Researcher: The target is a Streptomyces signal peptidase, with this sequence: MTEQGREPRARFGVAEVTGPSMVPTLLHGDQLLVDYRASLRVGDVAVLRHPLQQDLLIVKRLAERRDGGWWVLGDNPGADGDSRVFGVVPPELLLGRVRSRFRPLAQDQRSVTGVVSWLVSAVRPVGPDRSLSRRLRAR

The starting minibinder is: QKLFRLIRFALLLYRRIRKQYKNKNLKPFYRVRFDGDEIILELYFRYKDKNGNDSYVFVFALDFLYVDQ

How does it sit?

Modeller: All structures and binding changes here are computed, not measured. The binder's third strand pairs backbone to backbone with the target around F12 and V14, and its tail reaches target T18 and L57. Its first helix covers a hydrophobic patch that includes target V14, L33 and F102. Binder R31 and R33, on the first strand, form salt bridges with target E7.

Researcher: The first step is F9R. Binder F9 rests on target V14, Q31, L32, L33 and F102. What happens?

Modeller: Predicted binding is sharply reduced, and no reliable pose emerges. Burying a charge among those largely nonpolar residues is probably too costly. The starting design remains the baseline.

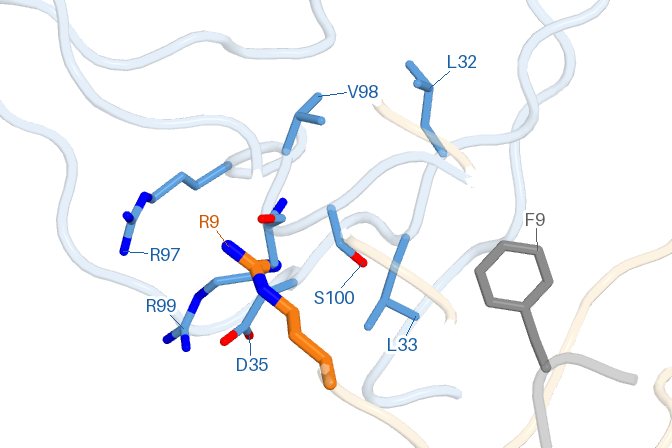
F9R laid onto the earlier pose, with the old side chain gray, the new one orange and target residues, including L32 and L33, blue. Here and below, any dashes link polar atoms that lie close in one sampled model; the text counts only contacts that most of the models share.

Researcher: What about F60Q with F64G? These third-strand rings touch target F12 and V14, respectively.

Modeller: The pair is dropped, with predicted binding greatly reduced and the binder's placement uncertain. Two hydrophobic contacts go at once, and glycine may loosen the strand, but the effects can't be separated.

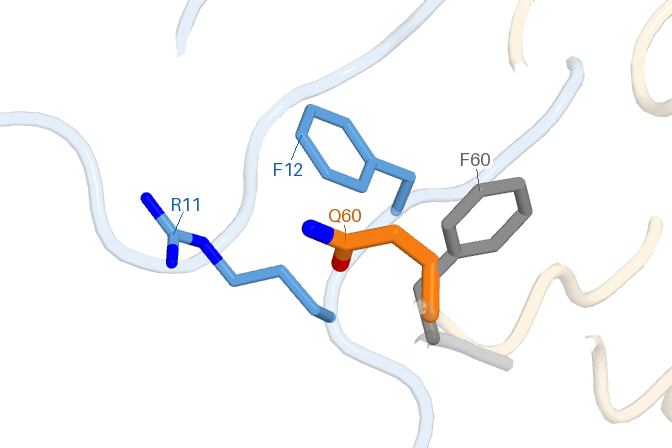
F60Q beside target R11 and F12.

Researcher: Next come L6V, A61G and L65M. Binder L6 touches target V14. Binder A61 pairs with the backbone of target R11 and F12, while binder L65 pairs with target V14 and lies against target A15, V34, Y36 and L57.

Modeller: Predicted binding is heavily reduced, with no dependable pose, so none is kept. Valine suits a helix less well than leucine, and glycine makes a strand flexible, though no single edit can be blamed.

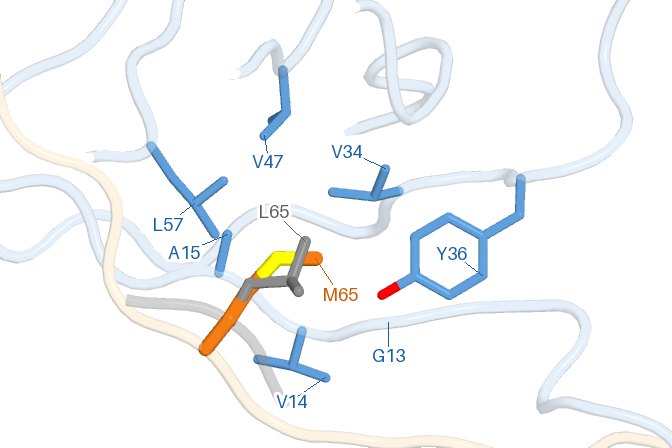
L65M among target A15, V34, Y36 and L57.

Researcher: And R16E? Binder R16, in the first helix, has no consistent contact with the target.

Modeller: Predicted binding is essentially unchanged, and the baseline stays. The glutamate only grazes target R99, perhaps too lightly to matter. Binder L12 picks up target V123, while binder V67 loses target V59.

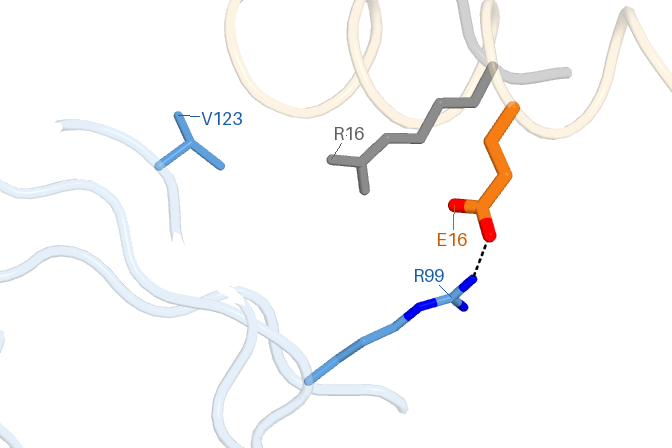
R16E near target R99 and V123.

Researcher: F64Y adds a hydroxyl to the binder ring that sits on target V14.

Modeller: That gives improved predicted binding and becomes the baseline. The tyrosine still sits on target V14, with no new contact to explain the gain. Its hydroxyl might suit the polar surroundings near target E16.

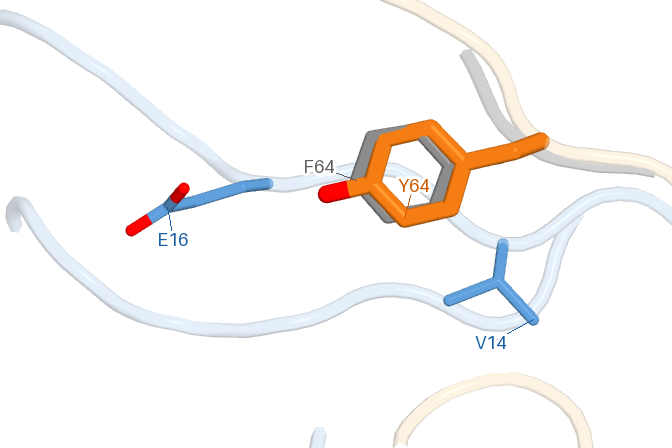
F64Y with target V14 and E16.

Researcher: Binder L6 meets target V14 from the helix side. How does L6W fare?

Modeller: Predicted binding is reduced by a wide margin, and the complex has no convincing pose. Tryptophan is probably too bulky here, where helix and strand converge on one valine. Leucine stays.

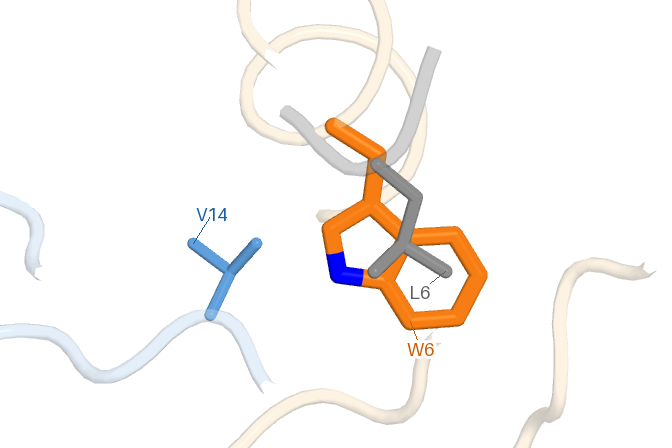
L6W next to target V14.

Researcher: Now take F9W, D63E and D68F. Binder F9 occupies the hydrophobic patch, binder D63 hydrogen-bonds to target Y36 and pairs with target F12 and V14, and binder D68 touches target L56 and pairs with target L57.

Modeller: Together they leave predicted binding about unchanged and aren't kept. The tryptophan gives up target Q31 but reaches target S100, R101 and V123, and the other two preserve their contacts. Binder position 9 seems to accept a larger aromatic, unless the edits are offsetting each other.

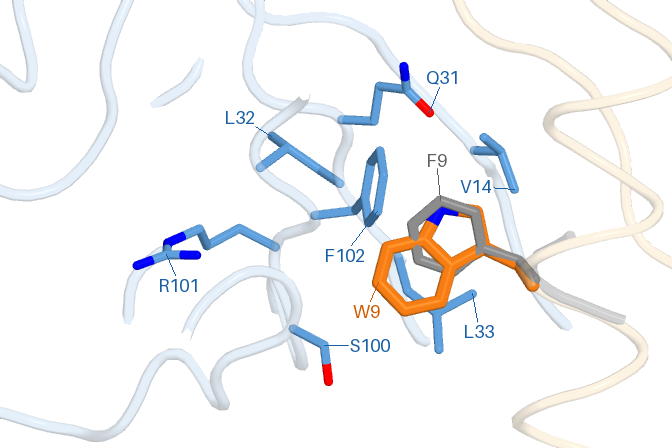
F9W against target V14, L32, L33 and F102.

Researcher: What of R5K, L62F and Q69N? Binder R5 forms a salt bridge with target E16, and binder L62 touches target F12. At the tip, binder Q69 hydrogen-bonds to target T18, S21, V59 and K60.

Modeller: Predicted binding is reduced, so the baseline holds. The lysine keeps the salt bridge and the phenylalanine adds target L33, but the shorter asparagine loses its side-chain hydrogen bonds to target S21 and K60. That could contribute, though this step can't assign the cost.

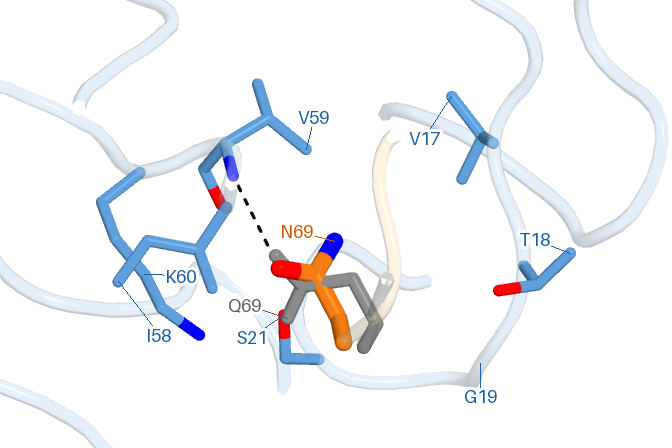
Q69N near target T18, S21, V59 and K60.

Researcher: Another step combines R5E, R33K and V67Y. Binder R5 pairs with target E16, binder R33 holds target E7 and the backbone of target P8, and binder V67 nestles among target A15, L57, I58 and V59.

Modeller: The set is discarded because predicted binding is strongly reduced. The new glutamate faces the like charge of target E16, the lysine finds no lasting partner, and the tyrosine retains only target L57. Binder E42 and F58 also leave target P8. Repulsion, lost anchoring and excess bulk are all plausible causes.

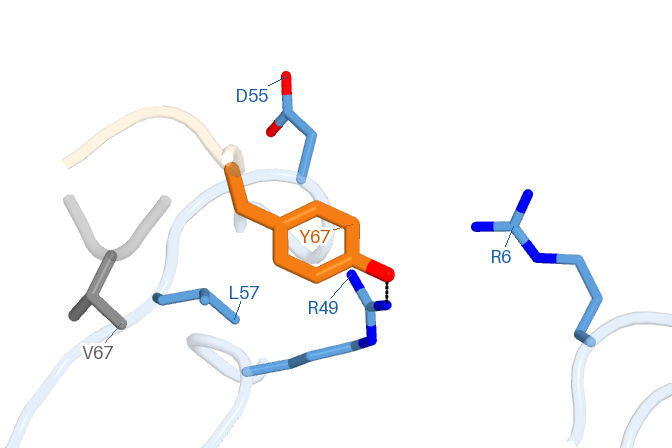
V67Y near target R49, D55 and L57, with the old binder laid onto the new pose.

Researcher: What does L62F do alone, replacing the binder leucine that touches target F12?

Modeller: Predicted binding is greatly reduced, even more than in the triple edit, and it isn't kept. The ring keeps target F12 and adds target L33. Binder Y64, L65 and V67 gain hydrogen bonds to target E16, while binder L65 loses target V34. Those mostly added contacts don't explain the drop, though the ring may strain the fit. This also weakens the case against Q69N.

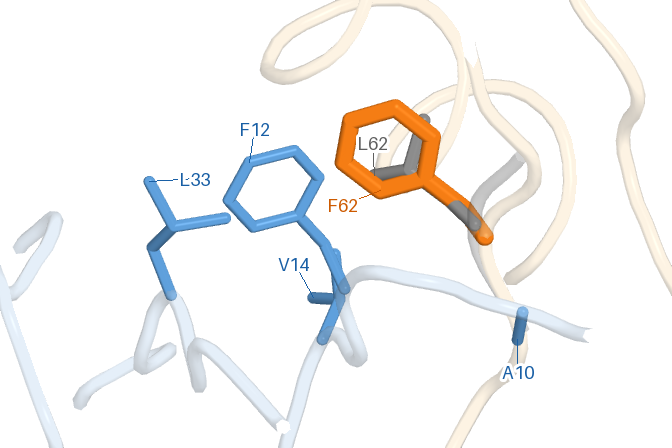
L62F among target A10, F12, V14 and L33.

Researcher: Next is R16E with D68I. In this baseline, binder R16 lies near the like charge of target R99, and binder D68 contacts target L56 and L57.

Modeller: Predicted binding is improved, and both edits enter the baseline. The glutamate forms a salt bridge with target R99. The isoleucine keeps the same contacts but offers target L56 a nonpolar, strand-favoring neighbor. Since R16E alone made no difference earlier, D68I or the combination may be responsible.

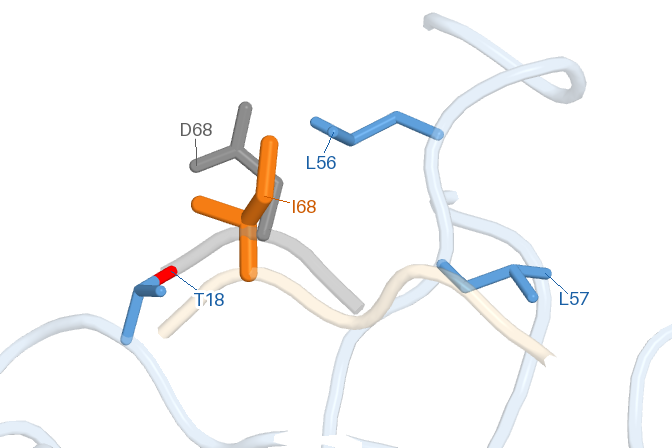
D68I beside target T18, L56 and L57.

Researcher: How about R5Y? Binder R5 touches target Q31 as well as pairing with target E16.

Modeller: Here predicted binding is reduced, so arginine stays. Tyrosine keeps target Q31 but can't make the salt bridge, and binder Y64 trades its contact with target V14 for a hydrogen bond to target E16. The positive charge probably matters.

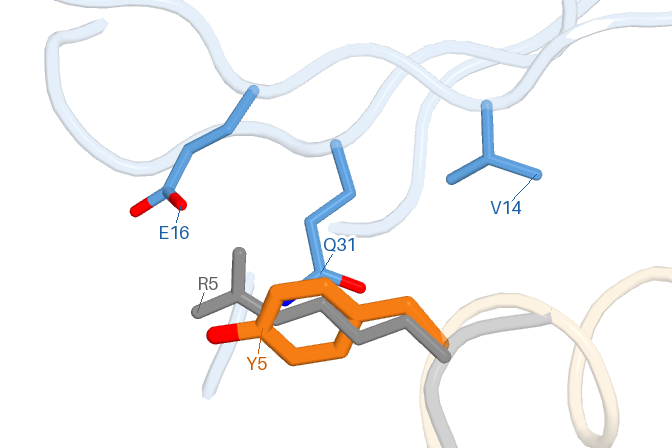
R5Y with target V14, E16 and Q31.

Researcher: R31L replaces one of the binder arginines that bridge to target E7.

Modeller: The result is reduced predicted binding and no change of baseline. Leucine makes no regular contact, and binder R33 also lets go of target E7 and P8. The two arginines appear to cooperate in holding that loop.

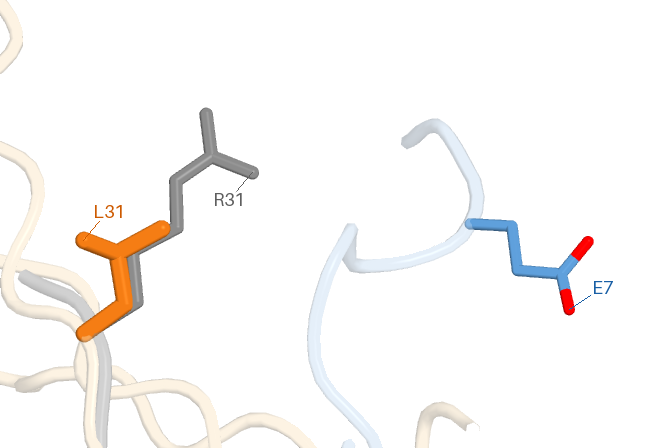
R31L near target E7.

Researcher: And L62K? Binder L62 now only brushes target A10, F12 and V14.

Modeller: Predicted binding is severely reduced, without a trustworthy pose, so leucine remains. Both a charge and a larger ring are costly here, which suggests a snug nonpolar site that may also support the binder's own fold.

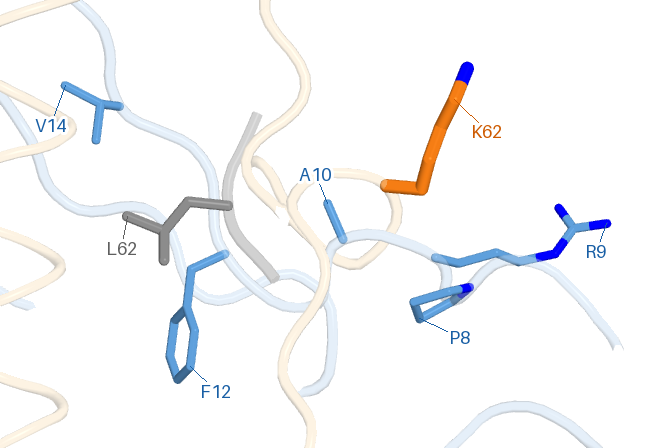
L62K laid onto the earlier pose, near target A10, F12 and V14.

Researcher: Consider R33D with L65M. Binder R33 engages target E7 and P8, and binder L65 lies against target A15, V34, Y36 and L57.

Modeller: With predicted binding reduced, neither is kept. The aspartate bridges to target R9 instead, as does binder E42, and binder E42 and F58 lose target P8. The methionine preserves the leucine's contacts and adds target G13 and E16. The rearranged loop looks the likelier cause, but neither edit is isolated.

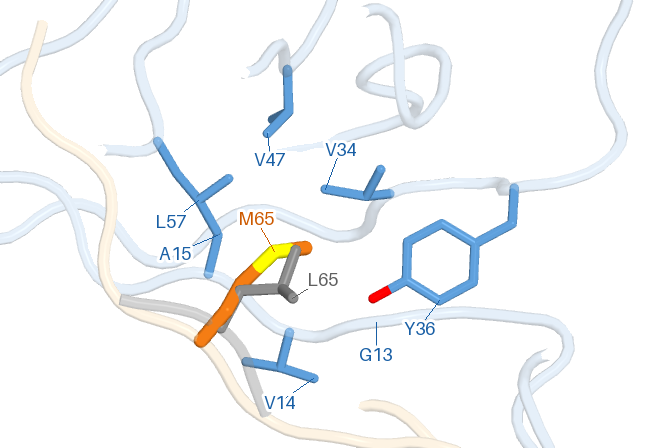
L65M surrounded by target G13, A15, V34, Y36 and L57.

Researcher: What about D63N and Q69N? Binder D63 hydrogen-bonds to target Y36 and pairs with target F12 and V14. Binder Q69 now makes just a backbone hydrogen bond to target T18.

Modeller: Predicted binding is effectively unchanged, as is the baseline. Binder N63 retains all the aspartate's contacts, so the charge seems dispensable. Binder N69 hardly reaches the target, at no evident cost.

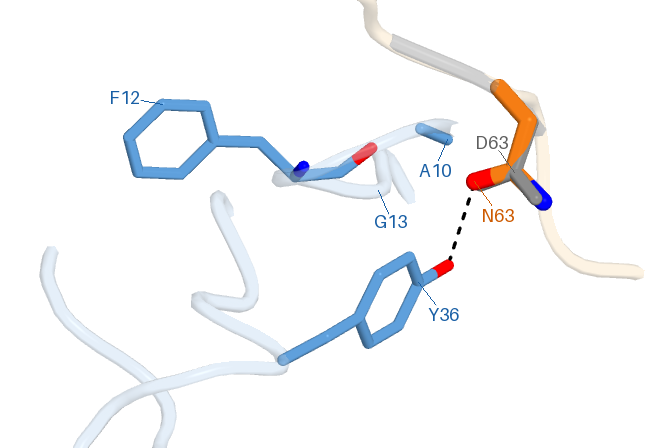
D63N with target A10, F12 and Y36.

Researcher: Then there are L11K, D63N and L65I. Binder L11, in the first helix, has no stable target contact. Binder D63 and L65 both pair with target V14 and touch target Y36.

Modeller: Predicted binding is improved, and all three are carried forward. The lysine makes no steady contact, and the asparagine keeps the old ones. The isoleucine gives up target V34 and Y36, keeps target A15 and L57, and adds a backbone bond to target E16, against which binder Y64 and Y66 now settle. Binder E16 loses its salt bridge to target R99. Isoleucine may firm up the strand, but the credit belongs to the set.

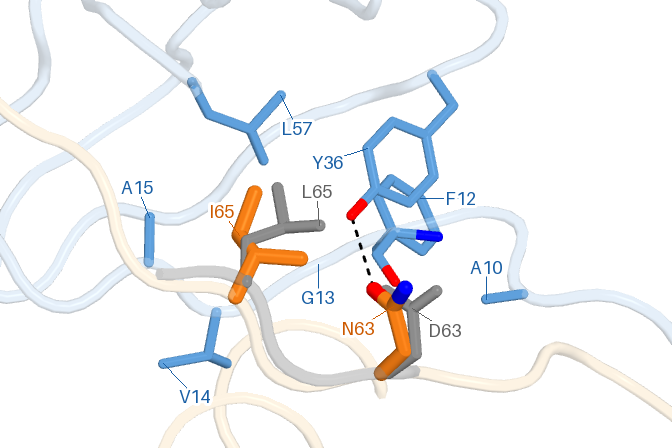
L65I and D63N along target F12, V14, A15, Y36 and L57.

Researcher: Which design is best overall?

Modeller: That one, carrying L11K, R16E, D63N, F64Y, L65I and D68I. Its predicted binding is greatly improved over the start, and its interface is modelled with confidence. Its sequence is: QKLFRLIRFAKLLYREIRKQYKNKNLKPFYRVRFDGDEIILELYFRYKDKNGNDSYVFVFALNYIYVIQ

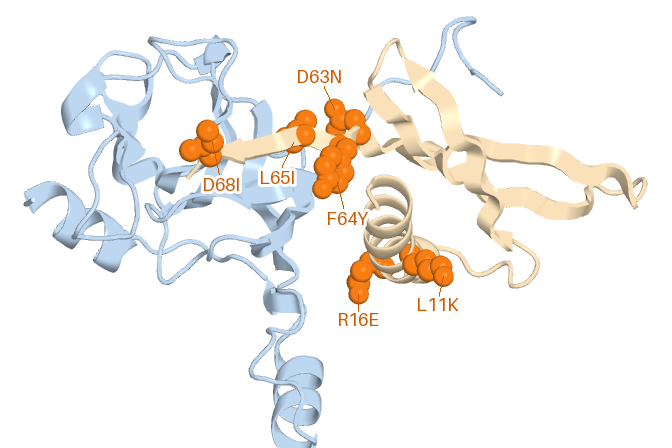
The final complex, with the target pale blue, the binder pale orange and the side chains that differ from the start as orange spheres.

Researcher: So what does this target want from a binder?

Modeller: The predictions favor a strand paired along target F12 to T18, with a helix covering the neighboring hydrophobic patch. On the binder, they favor an aromatic at 9, leucine at 6 and 62, and tyrosine at 64. The best design also keeps phenylalanine at 60 and has branched nonpolar residues at 65, 67 and 68, though the evidence there comes from combined edits. Binder position 63 seems to accept either an acid or an amide facing target Y36.

They also favor a positive charge at binder 5, opposite target E16, and arginines at binder 31 and 33 near target E7, although only R33 holds it steadily in the final pose. They disfavor positive charge at binder 9 or 62, bulky rings at 6 or 62, and possibly glycine in the pairing strand. Extra contacts alone are no guarantee of better predicted binding.